Antibody Fv variants against a Paenibacillaceae DUF3024 protein

This site on a DUF3024 domain-containing protein from Paenibacillaceae poses a mixed chemical problem. Hydrophobic side chains lie among acidic and basic ones, and much of the surface is loop. An antibody has to cover the nonpolar parts while compensating any polar groups that it takes out of water.

Target sequence: MSYFVLDQFTKKEVRSLPLDAFTKRRIEKIMEAYIESKVPENIRIQIRMNYKIRGNNVTLIEERPAFRSDHWVQHDIAQFRLEDTKWKVYWRDSKNKWHFVDDIIPSDDFEKQLEIVDNDNRGLFWG

Starting Fv sequence: VH: QITLKESGPTLVKPTQTLTLTCTFSGFSLNDYGVRASWIRQPPGKALEWLASIGYFDKKRYNPSLKSRLTVTKDTSKNQVVLTMTNMDPVDTATYYCARMFRGYLDYWGQGTLVTVSS VL: DIQMTQSPSSLSTSVGDRVTITCRASQDIFKYLAWYQQKPGKAPKLLIYDASKLQSGVASRFSGSGSGTDFTFTISSLQPEDVATYFCQQNRSFPYTFGQGTKLEIK

This is the structural model for those sequences.
């Protein structure tokens, strides 16, 4: 009865497998260092940055105060998806739909992809 | 409702420094993905992008004019300021400020004609 | 710098006609092209972004297509209020650059 459990997985379910522990820990260190350098102490009253890892997706998040309010609003800046051993970069439109960024070539080098998002030559992520 | 308006001199002598102010409402430079930009249009000629400034005070300049341009902002006044040094009669143009959202200029001011002559 | 070349430089046609304007980039800009309308004495107005996406509040008779280096702007049925100069703009590479414009008139 338990011998065929793997045969019942759909391709959709396999795509959601989490990052391995070493990769996840490495990504956490990279993202923490990036956020620290990107948002210096003197602007943290106005803007915060964070990240989430879910499955093999890493999401870069910006937070800012809601207009005339005490609560903070999150905005998803970019998402890095590990697909076919390469990191693809996605951006999120105003209707909360993710779009692959076709002029950023997929790469196995996560730090390179993060640097491209940071440089943002087209103003897609940061304006 | 989003508005932008350019203000500053309409006549400048050669070699002088031009200073233009853009006053805007209905958006903030703190808004995600938003920049203020300066664009000019010489009479009968193509538009030329000059400079942009956004939330992180990241400034971008047209490389052909970079040595002559400075863009600054005052977020508390909803203003951006363009300074262009060493003006020449070829710089005669209508100067626009505009909101740039992810590289596209979705709202424009009415423009101000700046004439450079003796 | 990426040069943007429009064709034709001007055209004159009748109300109700289909209008086509082309824009060519000197290098691959993927889909990162916008179209603007500028009426005489007025600031430009964004019509189309990302080659084919209609800006909010813009009439559905306007459309765009293309990718890479060759782009097309279309007015499906020309209206009297469409008399203007039309410009393309690329935002793929810094500095952002514009086409020289196409002046559209009605017979």
């Amino acid at each position: 009865m338990s011998y065929f459990v793997l045969d019942q997985f759909t391709k959709k379910e396999v795509r959601s497998l989490p990052l391995d522990a070493f990769t996840k820990r490495r990504i956490e260190k990279i993202m923490e260092a990036y956020i620290e350098s990107k948002v210096p102490e003197n602007i943290r009253i106005q803007i915060r940055m964070n990240y989430k890892i879910r499955g093999n997706n890493v999401t870069l998040i910006e937070e800012r105060p809601a207009f005339r309010s005490d609560h903070w609003v999150q905005h998803d800046i970019a998402q890095f998806r590990l697909e076919d051993t390469k990191w693809k970069v996605y951006w999120r439109d105003s209707k909360n739909k993710w779009h692959f960024v076709d002029d950023i070539i997929p790469s196995d080098d996560f730090e390179k992809q993060l640097e491209i998002v940071d440089n943002d030559n087209r103003g897609l992520f940061w304006g | 409702q989003i508005t932008l308006k350019e203000s500053g001199p309409t006549l400048v002598k050669p070699t002088q420094t031009l200073t233009l102010t853009c006053t805007f409402s209905g958006f903030s430079l703190n808004d995600y993905g938003v920049r203020a930009s300066w664009i000019r249009q010489p009479p009968g000629k193509a538009l030329e992008w000059l400079a942009s400034i956004g939330y992180f005070d990241k400034k971008r300049y047209n490389p052909s004019l970079k040595s002559r341009l400075t863009v600054t902002k005052d977020t508390s006044k909803n203003q951006v300021v363009l300074t262009m040094t060493n003006m020449d009669p070829v710089d005669t143009a209508t100067y626009y400020c505009a909101r740039m959202f992810r590289g596209y200029l979705d709202y424009w001011g009415q423009g101000t004609l700046v004439t450079v002559s003796s | 710098d990426i040069q943007m070349t429009q064709s034709p430089s001007s055209l004159s046609t009748s109300v109700g006609d289909r209008v086509t304007i082309t824009c060519r980039a000197s290098q691959d800009i993927f889909k990162y092209l916008a179209w603007y309308q500028q009426k005489p004495g007025k600031a430009p107005k964004l019509l189309i972004y990302d080659a084919s996406k209609l800006q909010s509040g813009v009439a559905s008779r306007f459309s765009g297509s293309g990718s890479g280096t060759d782009f097309t702007f279309t007015i499906s049925s020309l209206q009297p209020e469409d008399v203007a100069t039309y410009f393309c703009q690329q935002n793929r590479s810094f500095p952002y650059t514009f086409g020289q414009g196409t002046k559209l008139e009605i017979k």

All structures and binding effects described here come from computation rather than measurement. Residues are numbered sequentially along each chain, not by an antibody numbering scheme. Each candidate is compared with the parent, the best design so far, and its mutation is carried forward only if it improves on that parent.

The first candidate carries heavy-chain R102W in CDR-H3, where arginine rests against target W91 and L124 and hydrogen-bonds to the L124 backbone. Assessed for binding to the target, it is predicted to bind far less strongly than the parent. The tryptophan cannot be placed reliably, so its contacts offer no explanation, though a rigid ring may be a poor substitute for a flexible chain with a polar tip.

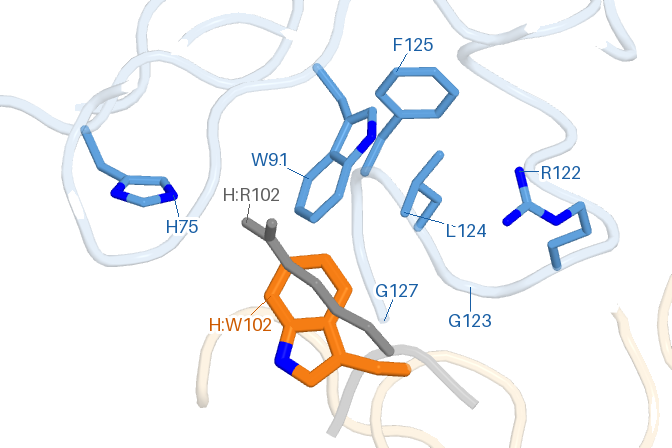
Heavy-chain R102W near target W91 and L124, with the old side chain in gray, the new one in orange and target residues in blue. In every panel, a dashed line is a polar contact in that particular model; some don't hold up in repeat predictions, and the text doesn't count them.

Light-chain Y96R replaces a CDR-L3 tyrosine that only grazes target N121, R122 and G123. The model suggests that it leaves affinity higher than before. The arginine hydrogen-bonds to the target N121 backbone, while heavy-chain R60 gains a bond to target N121 and light-chain N91 gains one to the target R122 backbone. A flexible, positive donor probably suits this loop's carbonyl groups. This candidate becomes the parent.

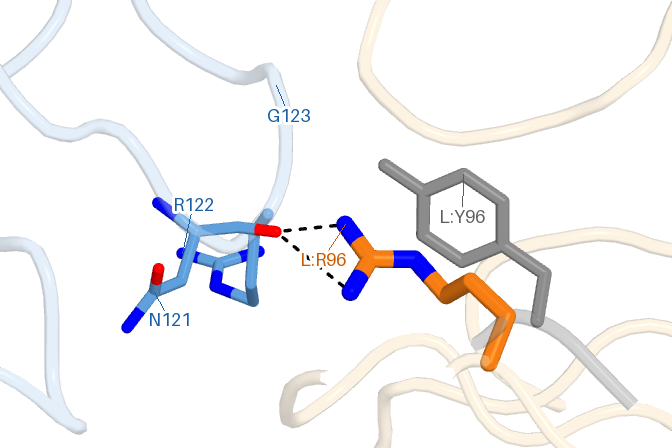
Light-chain Y96R beside target N121, R122 and G123.

Consider light-chain R96K, which exchanges that arginine and its bond to the target N121 backbone for lysine. Predicted binding is about the same, so arginine stays. Lysine bonds to the target R122 backbone instead, and several contacts shift elsewhere, suggesting that either long, basic side chain can serve this loop.

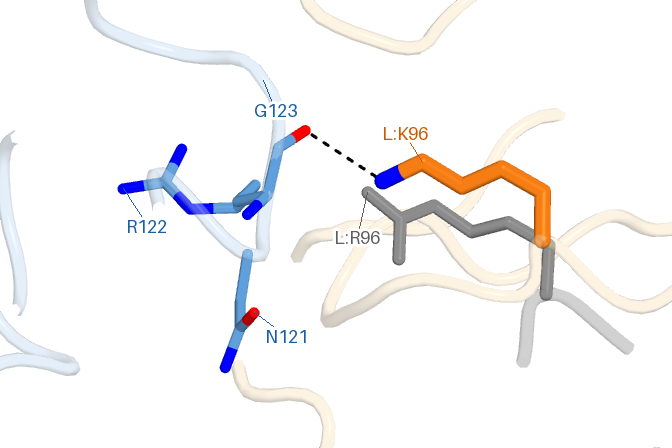
Light-chain R96K beside target N121, R122 and G123.

Light-chain R96W puts a large aromatic ring in place of the same arginine at the target N121 backbone. This candidate is predicted to bind less strongly than the parent. Tryptophan keeps the backbone bond, but heavy-chain Y55 loses its packing against target W126. The bond alone appears insufficient, and charge or flexibility may matter too.

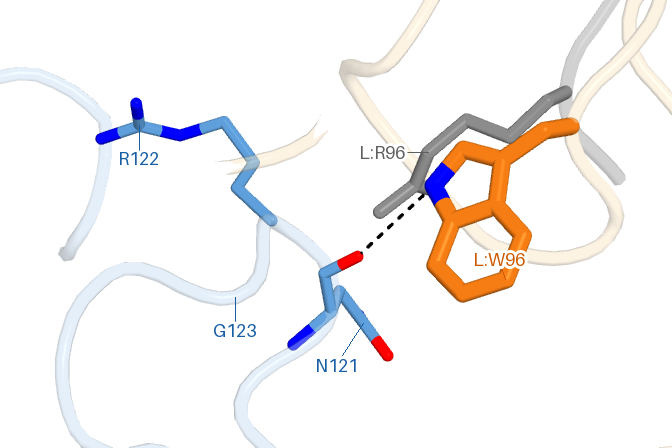
Light-chain R96W beside target N121, R122 and G123.

Heavy-chain R35Q changes a CDR-H1 arginine that forms a salt bridge with target D120 and both touches target G127 and bonds to its backbone. The model leaves affinity about where it was. Glutamine keeps the G127 contacts without the salt bridge, so that charge pair seems dispensable.

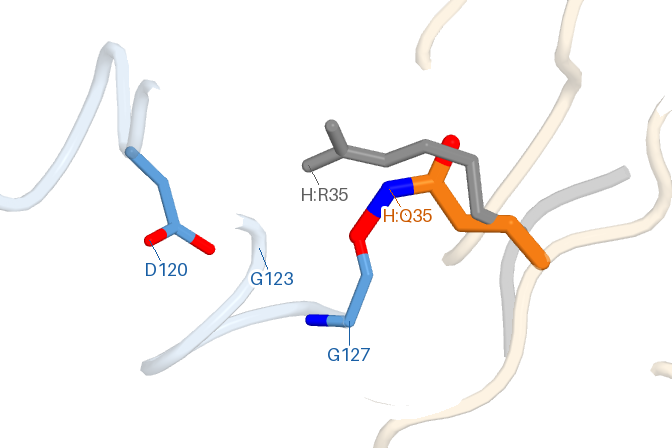
Heavy-chain R35Q with target D120, G123 and G127.

Take light-chain R96G, which removes the side chain that reaches the target N121 backbone. In the model it worsens binding. Glycine makes no lasting contact, and heavy-chain Y55 loses its hydrogen bonds to target E62 and R64. Together with the other substitutions here, this suggests that a long, basic side chain contributes something that merely clearing space does not.

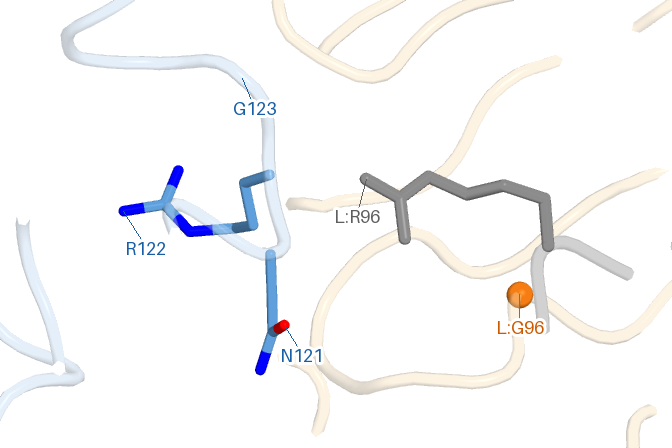
Light-chain R96G beside target N121, R122 and G123.

Light-chain Y32N shrinks a CDR-L1 tyrosine that hydrogen-bonds to target D102 and R122 and lies against target D103 and R122. The candidate is expected to bind about as strongly as the parent. Asparagine bonds to target D103 and R122, and light-chain D50 gains a salt bridge with that R122. These polar contacts may offset the loss of the ring.

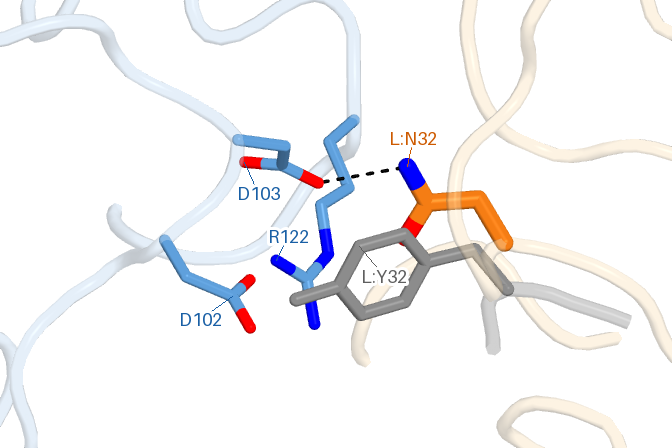
Light-chain Y32N with target D102, D103 and R122.

Heavy-chain N30G alters a CDR-H1 residue that hydrogen-bonds to target R64 through its own backbone. The model suggests that affinity is essentially unchanged. Glycine makes the same bond, which probably explains why the side chain can be spared in this parent.

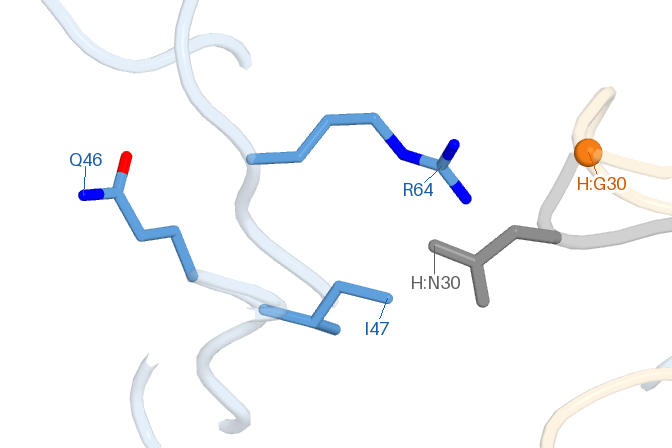
Heavy-chain N30G with target Q46, I47 and R64.

Consider heavy-chain Y55R in CDR-H2, where tyrosine lies against target I47, E62, R64 and W126 and hydrogen-bonds to E62 and R64. The mutation improves predicted binding. Arginine forms a salt bridge with target E62, stays against target W126 and bonds to its backbone. These gains appear to outweigh both the nearby positive charge of target R64 and losses elsewhere, including the bond from heavy-chain Y32 to the target F125 backbone. The mutation joins light-chain Y96R in the parent.

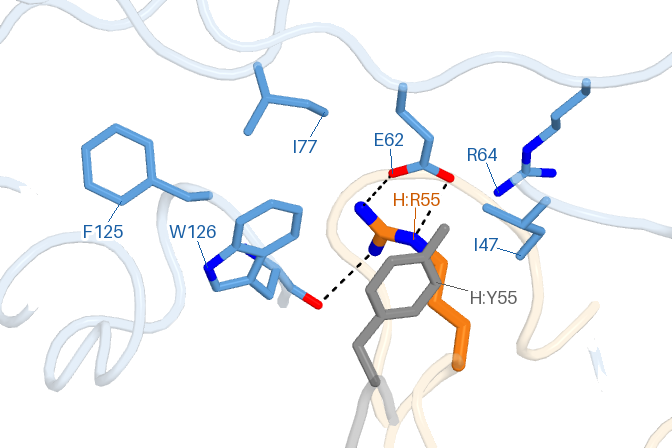
Heavy-chain Y55R among target I47, E62, R64 and W126.

Light-chain S93N changes a CDR-L3 serine that only brushes target N121. The candidate is computed to bind about as well as the parent. Asparagine makes equally little contact, consistent with a position at the edge of the interface.

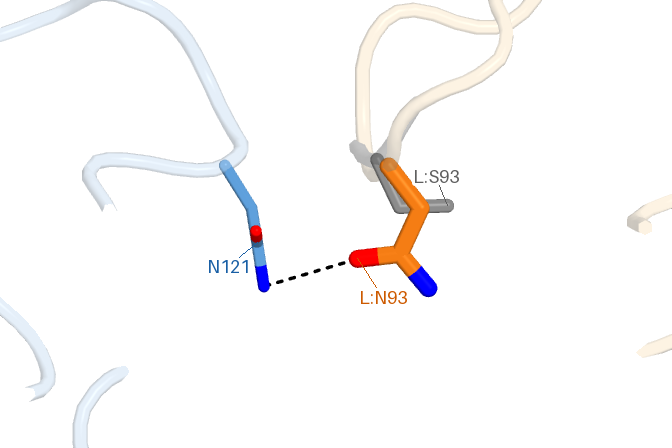
Light-chain S93N near target N121.

Heavy-chain G103R adds a long side chain to CDR-H3, where glycine makes only faint contact with target R122, G123 and G127. The model puts affinity far lower than before. Arginine lies against target L124, but heavy-chain Y32 loses its packing with target E62 and R64, and heavy-chain R35 loses its bond to the target G127 backbone. Despite some new CDR-H2 contacts, the added bulk probably disturbs how the heavy chain sits.

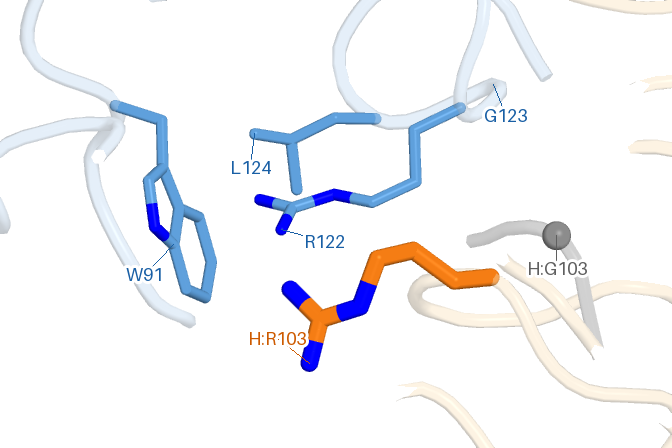
Heavy-chain G103R with target W91, R122, G123 and L124.

Take heavy-chain G54N, at a CDR-H2 glycine with no stable target contact. It improves binding in the model. Asparagine hydrogen-bonds to the target W126 backbone. Next to it, heavy-chain R55 gains packing against target I47 and a bond to the target F125 backbone, while heavy-chain F56 trades target I43 for M49. A small polar side chain seems to use an available backbone partner and help settle its neighbours. This candidate becomes the parent.

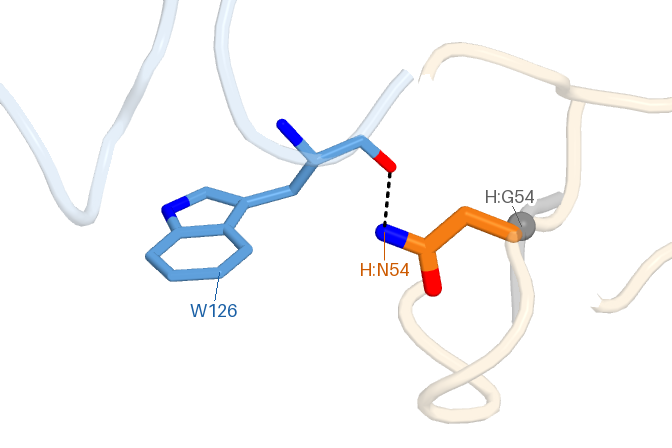
Heavy-chain G54N beside target W126.

Heavy-chain N54F replaces that asparagine, bonded to the target W126 backbone, with phenylalanine. The candidate is predicted to bind less strongly than the parent. The ring lies against target W126 but cannot make the hydrogen bond, and heavy-chain R55 loses its packing with target I47. Nonpolar contact apparently does not repay those losses.

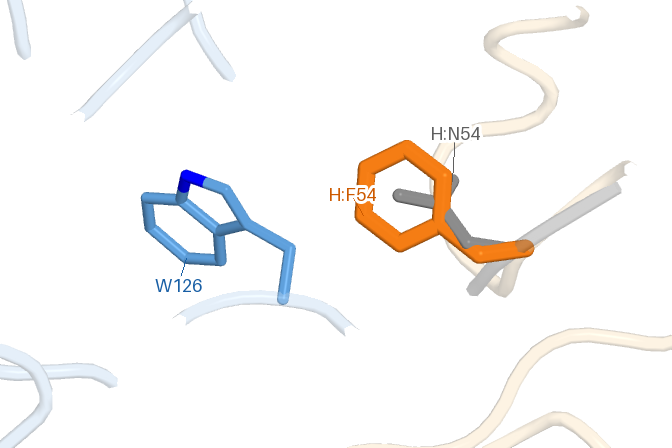
Heavy-chain N54F beside target W126.

Heavy-chain R55L removes the arginine that pairs with target E62, lies against target I47 and W126, and bonds to the target F125 and W126 backbones. The model suggests that it leaves affinity lower than before. Leucine retains only the I47 contact, which implies that hydrophobic packing there cannot replace the arginine's wider, largely polar network.

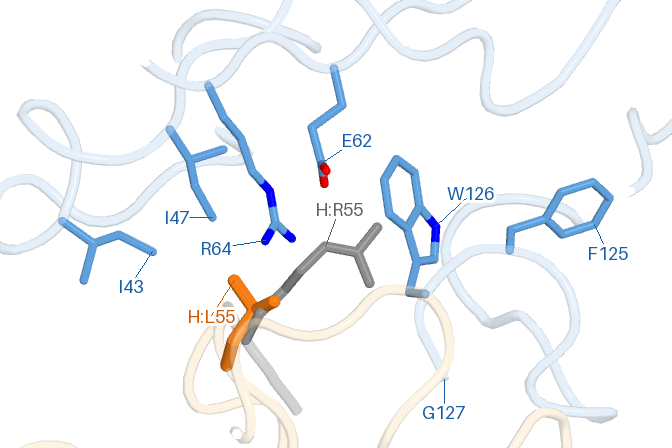
Heavy-chain R55L among target I47, E62, F125 and W126.

Consider heavy-chain Y32F, which takes the hydroxyl from a CDR-H1 ring nestled against target E62, R64, H75 and I77. It leaves predicted binding about the same. Phenylalanine touches the same residues, so the ring probably does the work in this parent.

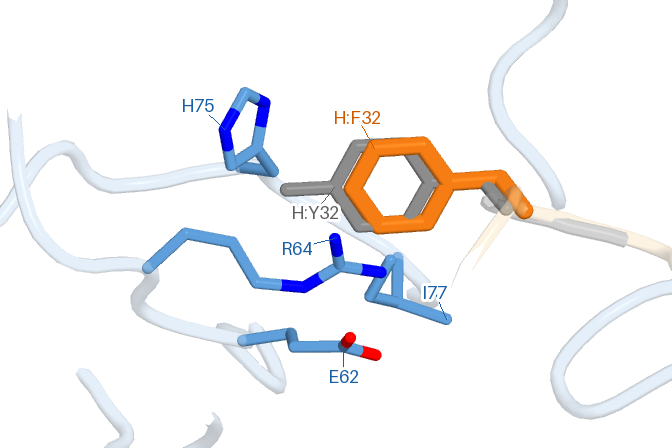
Heavy-chain Y32F among target E62, R64, H75 and I77.

Heavy-chain R55Y restores the starting tyrosine where arginine links target E62 with the target F125 and W126 backbones. The candidate is expected to bind less strongly than the parent. Tyrosine still lies against target I47, E62 and W126 and hydrogen-bonds to E62, but it makes neither the salt bridge nor the backbone bonds. Arginine's charge and donor groups thus seem useful with either glycine or asparagine at heavy-chain position 54.

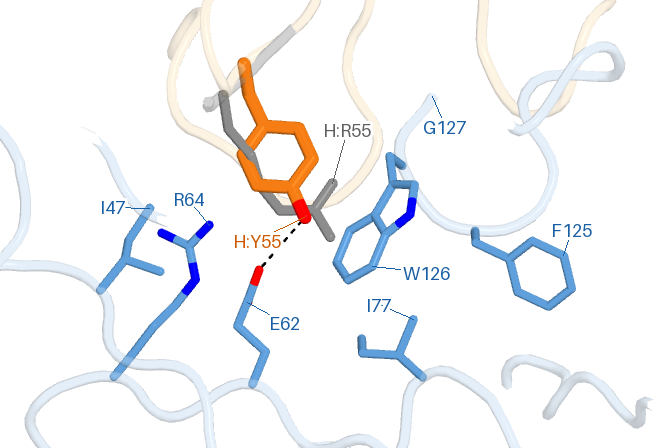
Heavy-chain R55Y among target I47, E62, F125 and W126.

Light-chain F94Y adds a hydroxyl to a CDR-L3 ring that rests on target N121. The model leaves affinity roughly where it was. Tyrosine keeps that contact, and its hydroxyl appears to find no partner on the target.

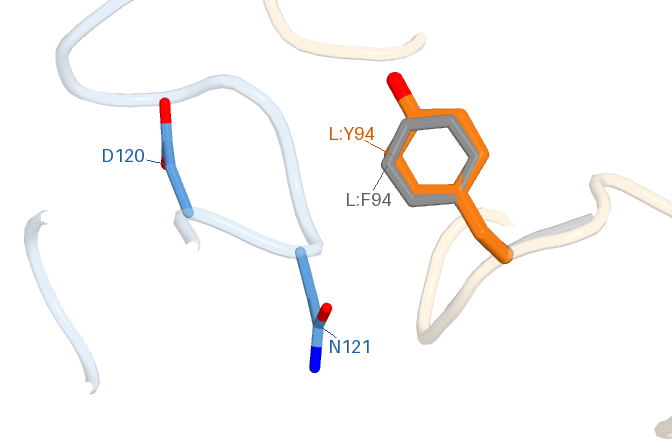
Light-chain F94Y near target D120 and N121.

The best design of the series carries light-chain Y96R with heavy-chain Y55R and G54N. It is predicted to bind far better than the starting Fv, and its interface is modelled with confidence.

Final Fv sequence: VH: QITLKESGPTLVKPTQTLTLTCTFSGFSLNDYGVRASWIRQPPGKALEWLASINRFDKKRYNPSLKSRLTVTKDTSKNQVVLTMTNMDPVDTATYYCARMFRGYLDYWGQGTLVTVSS VL: DIQMTQSPSSLSTSVGDRVTITCRASQDIFKYLAWYQQKPGKAPKLLIYDASKLQSGVASRFSGSGSGTDFTFTISSLQPEDVATYFCQQNRSFPRTFGQGTKLEIK

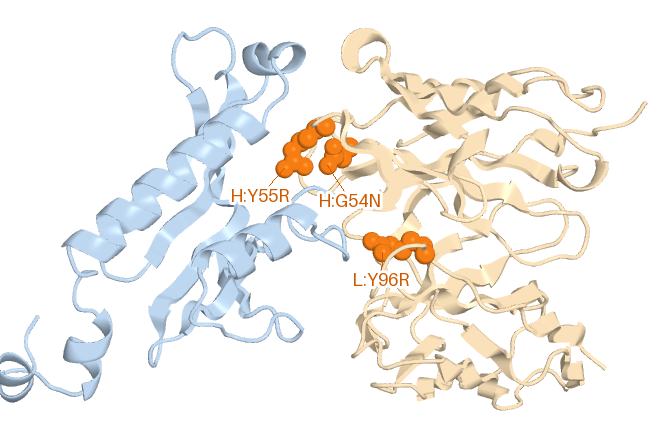
The whole final complex, with the target in pale blue, the Fv in pale orange and the side chains that differ from the start as orange spheres.

The predictions favor a binder that hydrogen-bonds to the backbone of the target's terminal stretch, from N119 to G127. They prefer a long, basic residue, arginine or lysine, at light-chain position 96 facing target N121 and R122. At heavy-chain position 54 they prefer asparagine to glycine or phenylalanine, and at heavy-chain position 55 they prefer arginine, which reaches both the target backbone and target E62. Heavy-chain R102, against target W91 and L124, and the small heavy-chain G103 are best retained, although each is compared with only one alternative.

Aromatic rings supply much of the surrounding modelled packing: tyrosine or phenylalanine at heavy-chain position 32 against target H75 and I77, and the unmutated heavy-chain F56 against target I47, M49 and W126. Light-chain R92, also unmutated, pairs with target D103. Heavy-chain positions 30 and 35 and light-chain positions 32, 93 and 94 tolerate the substitutions tried. The predictions disfavor aromatic residues or glycine at light-chain position 96, leucine or tyrosine at heavy-chain position 55 and, most strongly, the added CDR-H3 bulk of heavy-chain R102W and G103R.